The target is an ester cyclase from a Chloroflexota bacterium, possibly a single domain of it.

Target sequence: MAATPELAERVLRQICDMFSTGDASAADRVFAPEYVDHQGLRGEKIRGPAGFRRVVEAARSAYAALDVRFADMHTEGDRITARFHWLGTAKDGGRATERETAEVLRIAGGRVVEHWGTRVS

Starting binder: SAIKELAEKIEKFLEKAKRMYRKGINPEKPLKKYEKLYEKAKKESPDQKEILEYGLIVIIIVKFLIKEGKKRGMKDGKNN

Computed backbone of the complex, before any changes:
Amino acid sequence: MAATPELAERVLRQICDMFSTGDASAADRVFAPEYVDHQGLRGEKIRGPAGFRRVVEAARSAYAALDVRFADMHTEGDRITARFHWLGTAKDGGRATERETAEVLRIAGGRVVEHWGTRVS
Amino acid sequence: SAIKELAEKIEKFLEKAKRMYRKGINPEKPLKKYEKLYEKAKKESPDQKEILEYGLIVIIIVKFLIKEGKKRGMKDGKNN
């Protein structure tokens, strides 16, 4: 089942919003119960919407504020690829940090079922 | 076997491609070499779905990096 550009944009926006706001209440609608995050968290496999919420909590606990945006979205078959830009404000008033990641999502039934990701800069 | 070689090289290839990308060098030559290995492994061992899926994901990521590098004016990666 193909990921349409409209669905892909909505999914990526919701994911970025959950990281940027800390409100991950949409996770049950965006991620399937069988979701697997192959990137994991500190070596631990991450599963399901609850697992995704833990990833959001971990990311936000590292910063006073976190802004996440996506760009260069591409869909092919049931997969979405995008670049995420992460801007984190240090809790101690120090320098902001920036990083870029490449993200690949697989969609089934209108929900995210798999994720791979890697930092690229 | 090709599938065993692929399994051993997936992570090494990805990290090499990322290092080249960060240095402003597109990893086109390493990608072509990796793709030949991937296709051989897929032909010889199509039942190895987990390794082949990850192998494909890495191709997708590196092609995406090459596309992004070209938009940014990065040079072709003839020096691996």

All structures and changes in binding described here are computed predictions, not laboratory measurements.

With the starting binder as the baseline, what do I61→M and F64→Y do in helix 3? The variant comes out behind in the prediction. M61 keeps isoleucine's contacts with target V104 and T118 and adds W116 and G117. Y64 hydrogen-bonds to the target backbone at A71, D72 and R83, but loses phenylalanine's contact with A102. Binder E53 and I57 both lose target R79, so the new contacts may come at the cost of the helix's overall fit.

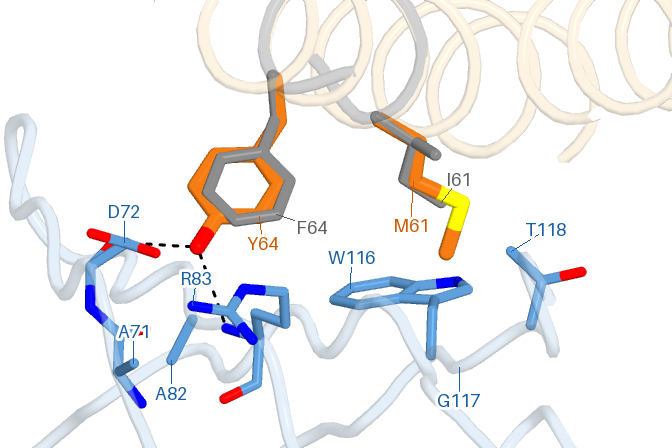
F64→Y and I61→M near target D72, R83, W116 and T118, with old side chains gray, new ones orange and target residues blue. Throughout, dashed lines are the polar contacts of just the one model drawn; the discussion ignores those that don't recur across predictions.

How does F64→H fare together with L65→A? Predicted affinity decreases sharply, and the binder has no reliable placement. F64 lies against target D72, A82, R83 and A102, and L65 covers target V120. Making one more polar and the other shorter probably removes too much nonpolar contact.

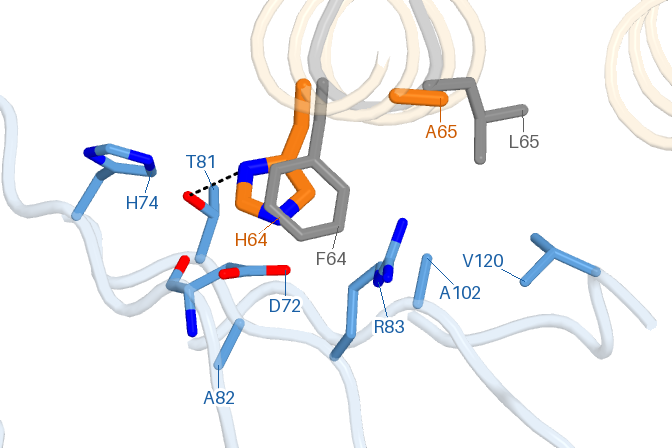
F64→H and L65→A near target D72, A82, R83, A102 and V120.

What about I60→V with L65→N? The pair is predicted to be very damaging, leaving the binding mode uncertain. Binder I60 only grazes target R79, T81 and V104. Placing a polar amide against target V120 seems the likelier problem, though neither edit is tested alone.

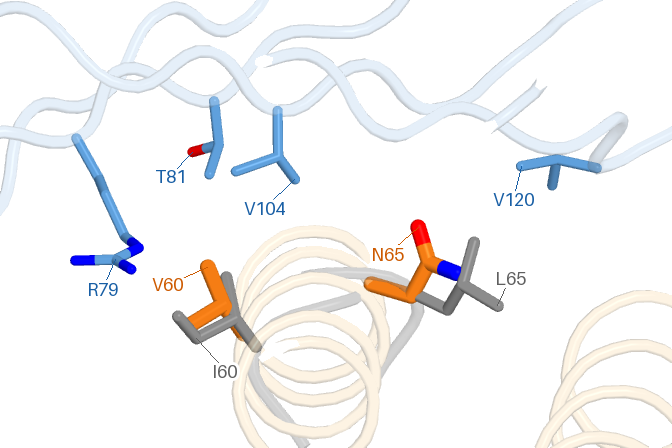
I60→V and L65→N near target R79, T81, V104 and V120.

What happens with R22→K in helix 1 and Y54→K in helix 3? The variant is expected to reduce affinity. K22 keeps arginine's charge but only brushes target V120 and S121, and K54 gives up tyrosine's contact with target W116. Binder K18 also stops resting against target T118, and binder I57 loses target R79. The cost cannot be assigned to either edit.

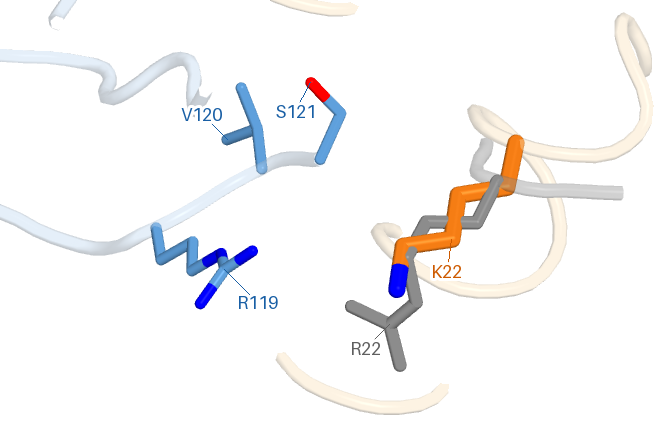
R22→K beside target R119, V120 and S121.

What does reversing a charge in helix 1 with K18→E do? Predicted affinity decreases steeply, and no dependable complex emerges. The lysine lies along target T118 and hydrogen-bonds to it and to the backbone of R119. Its length and positive charge may both suit this strand edge.

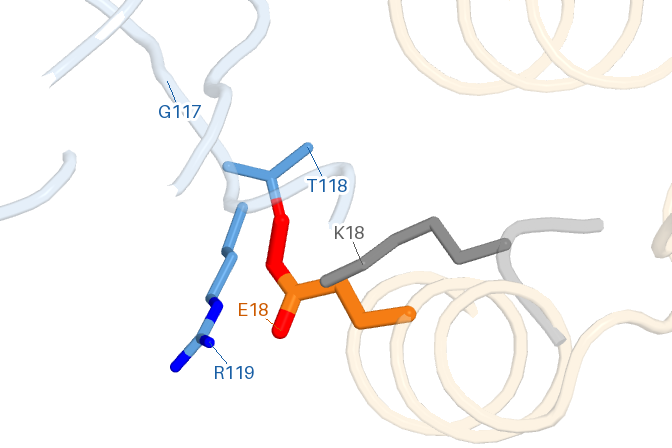
K18→E beside target G117, T118 and R119.

How do E53→V and F64→I fare? They come out far behind in the prediction, with no settled position for the binder. E53 forms a salt bridge with target R79 and touches W116, although it sits near the like charge of E114. Valine cannot make that bridge, and isoleucine probably cannot cover the patch under F64's flat ring.

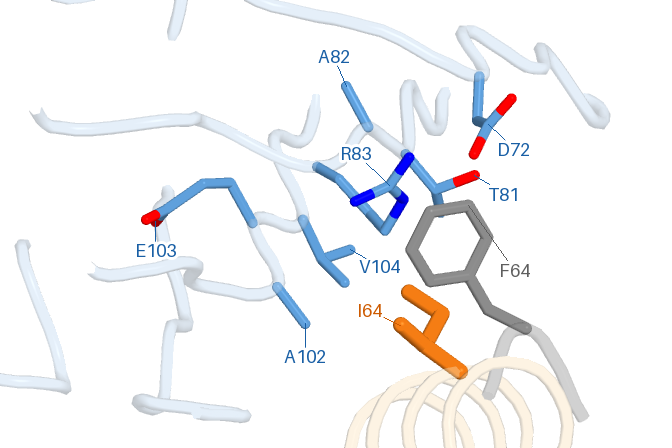
F64→I among target D72, A82, R83 and A102.

And E53→Y with L65→V? This variant is expected to reduce affinity greatly, and its placement is also unreliable. Tyrosine removes the charge that pairs with target R79, while the shorter valine may fall short of target V120. Either edit could be responsible.

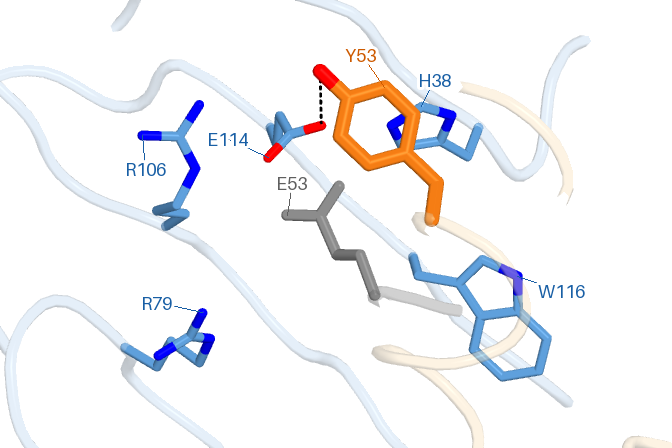
E53→Y near target R79, E114 and W116.

What follows from removing a hydroxyl in helix 1 with Y21→F? The edit is predicted to be damaging. Tyrosine rests against target V120, whereas phenylalanine hardly reaches it. No hydrogen bond is seen for the hydroxyl, so it may help by extending or positioning the ring.

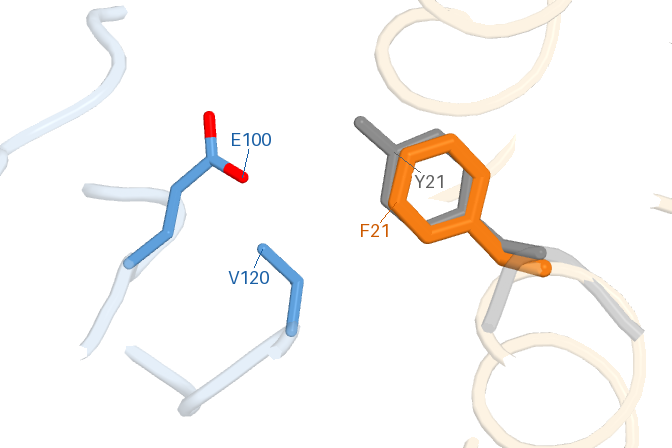
Y21→F near target E100 and V120.

What do Y54→Q and M74→L do in helix 3? The variant comes out ahead in the prediction and becomes the baseline, carrying both edits forward. Q54 loses tyrosine's contact with target W116, binder I57 loses target R79, and neither residue at binder position 74 touches the target consistently. The contacts do not explain the gain, but they suggest that a ring at 54 is dispensable.

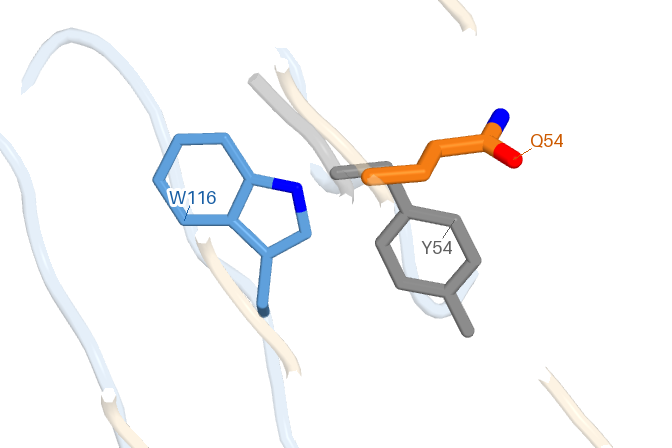
Y54→Q beside target W116.

How does this baseline respond to E53→D? Predicted affinity decreases. Aspartate has the same charge but is one methylene shorter, and it loses both the salt bridge with target R79 and the contact with W116. Reach appears to matter here.

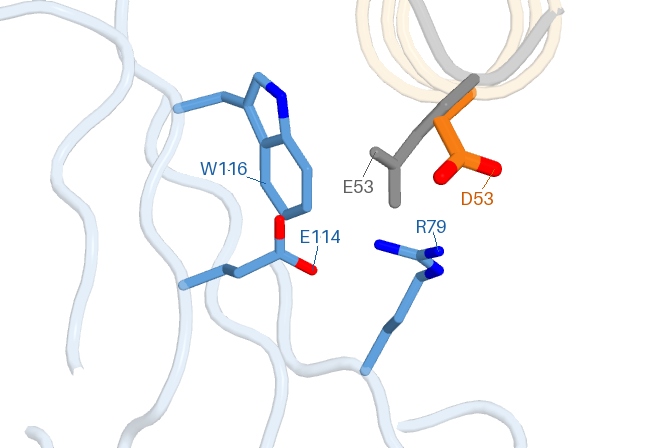
E53→D near target R79, E114 and W116.

What does K18→E do now that Q54 and L74 are present? It is again predicted to be very damaging. E18 still hydrogen-bonds to target T118 and the R119 backbone, but it rests against R119 where lysine lay along T118 and V120. Binder L14 gains target T118, and binder E50 and E53 form salt bridges with target K45 and R106. Meanwhile binder I61 loses target T118 and binder E68 loses its bridge to target R83. The binder seems to shift, and the new ion pairs do not compensate.

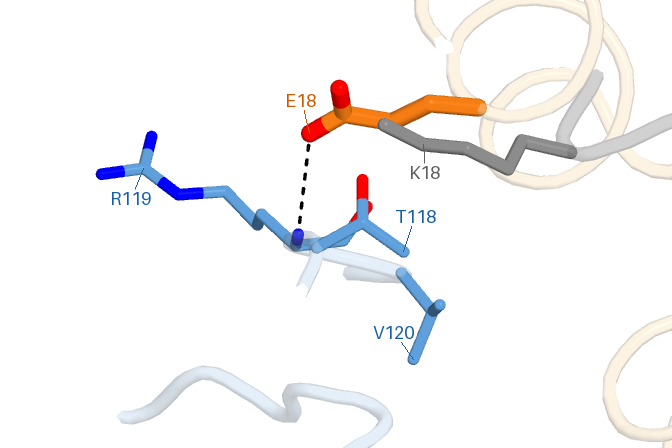
K18→E beside target T118, R119 and V120.

What about L14→R in helix 1 with F64→W? The variant comes out far behind in the prediction, without a trustworthy binding mode. L14 only skims target T118. Arginine adds length and charge there, and tryptophan may be too large for the site around target A82 and A102, but their effects cannot be separated.

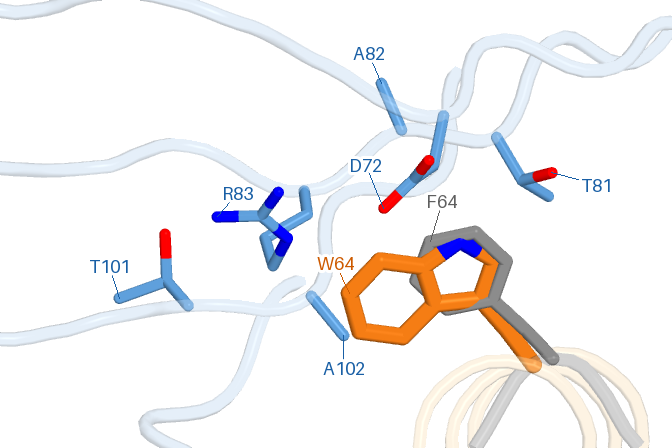
F64→W among target D72, A82, R83 and A102.

How does F64→H fare alone? It is expected to reduce affinity. Histidine touches target D72, T81 and A82 but loses R83 and A102, while binder E68 settles against R83. The site appears to prefer phenylalanine's larger, nonpolar ring.

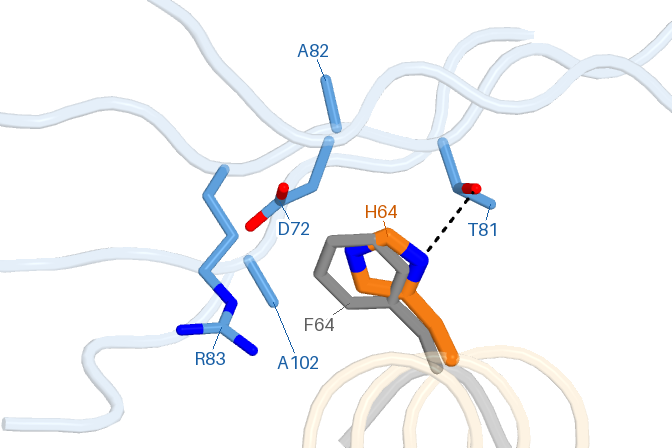
F64→H among target D72, T81, A82, R83 and A102.

What happens with L14→A and R22→N? Predicted affinity decreases sharply. A14 loses leucine's light touch on target T118. N22 hydrogen-bonds to the backbone of target V120 in place of arginine's packing against that residue, and binder K18 no longer lies along T118. One new hydrogen bond apparently cannot replace the lost packing.

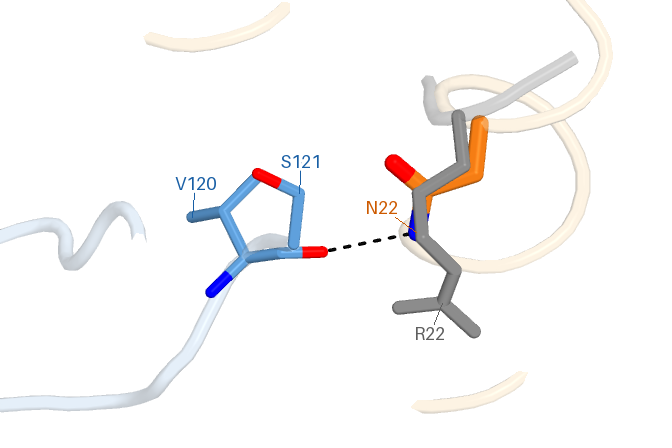
R22→N beside target V120 and S121.

What does E68→L do in helix 3? The edit is predicted to be advantageous and joins Q54 and L74 in the new baseline. Glutamate forms a salt bridge with target R83 but also presses against the negatively charged target D72. Leucine keeps the D72 contact with neither the bridge nor the repulsion, which suggests that the repulsion costs more than the bridge provides.

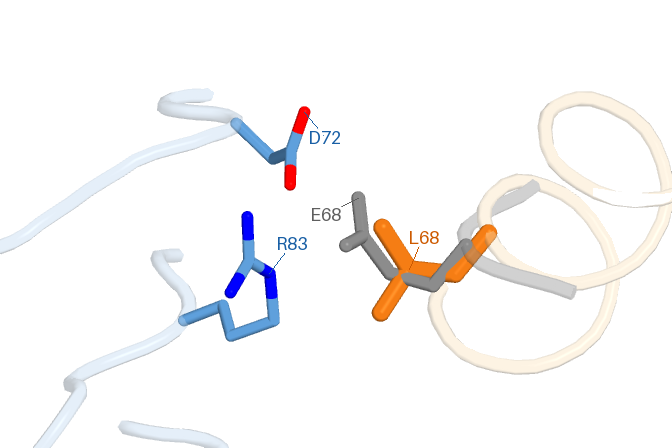
E68→L beside target D72 and R83.

How does K18→E fare alongside L56→Y in helix 3? The pair is expected to reduce affinity greatly. E18 retains only the hydrogen bond to target T118, and Y56, like leucine, just grazes target R79. Binder Y21 loses target V120 and binder I61 loses target V104, while binder I57 and I60 gain target L41 and V104, respectively. Given its effect alone, K18→E is the likely main cause.

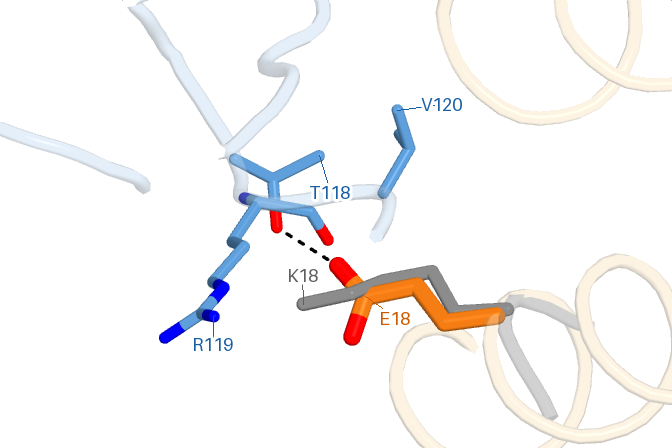
K18→E near target T118, R119 and V120.

What does L14→H do? It comes out behind in the prediction. Histidine sits more firmly against target T118 than leucine does, but binder I61 loses target V104. A closer contact from helix 1 may unseat helix 3.

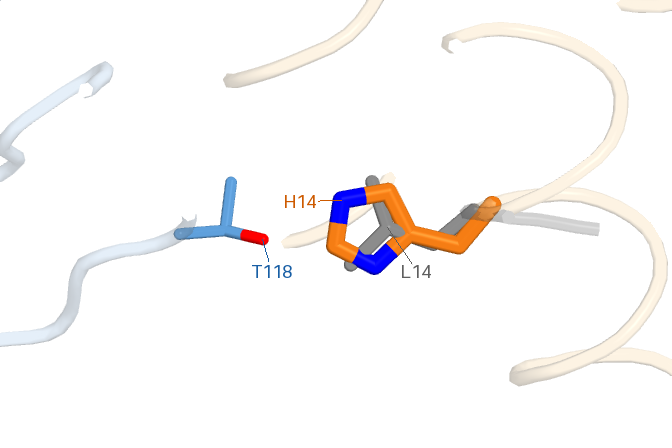
L14→H beside target T118.

The best design overall carries Y54→Q, E68→L and M74→L. It comes out far ahead of the starting binder in the prediction, and its interface is modelled with confidence.

Final binder: SAIKELAEKIEKFLEKAKRMYRKGINPEKPLKKYEKLYEKAKKESPDQKEILEQGLIVIIIVKFLIKLGKKRGLKDGKNN

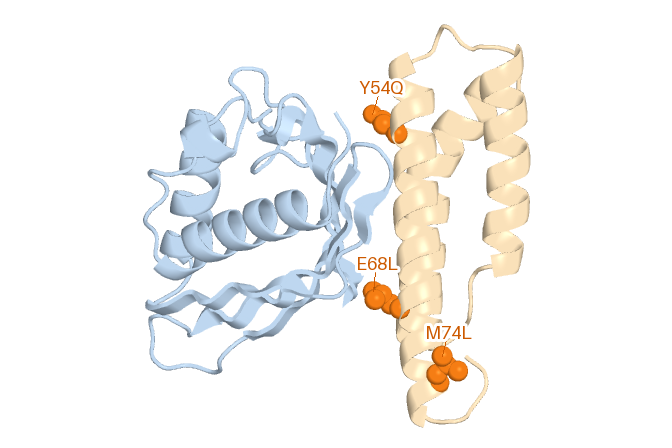
The final complex, with the target pale blue, the binder pale orange and the side chains at 54, 68 and 74 shown as orange spheres.

Against this target, the predictions favor two helices lying across its strands. In helix 1, they favor lysine at 18, which hydrogen-bonds to target T118 and the R119 backbone and lies along T118 and V120. Binder Y21 and R22 also cover V120, and leucine does better than histidine at 14.

In helix 3, they favor nonpolar side chains: I57 against target W116, I61 against V104 and T118, F64 across D72, T81, A82, R83 and A102, and L65 against V120. Every variant that replaces F64 or L65 falls behind, though only F64→H is tested alone. Near target D72, they favor uncharged leucine at binder 68, with binder K71 supplying a salt bridge. At binder 53, they favor glutamate, which is long enough to reach target W116, although its bridge to R79 is absent from the final model. Q54 and L74 help as a pair for reasons the contacts leave open.

The predictions argue against an acid at binder 18 or 68, a shorter side chain at 21 or 53, and new polar contacts gained at the expense of existing packing.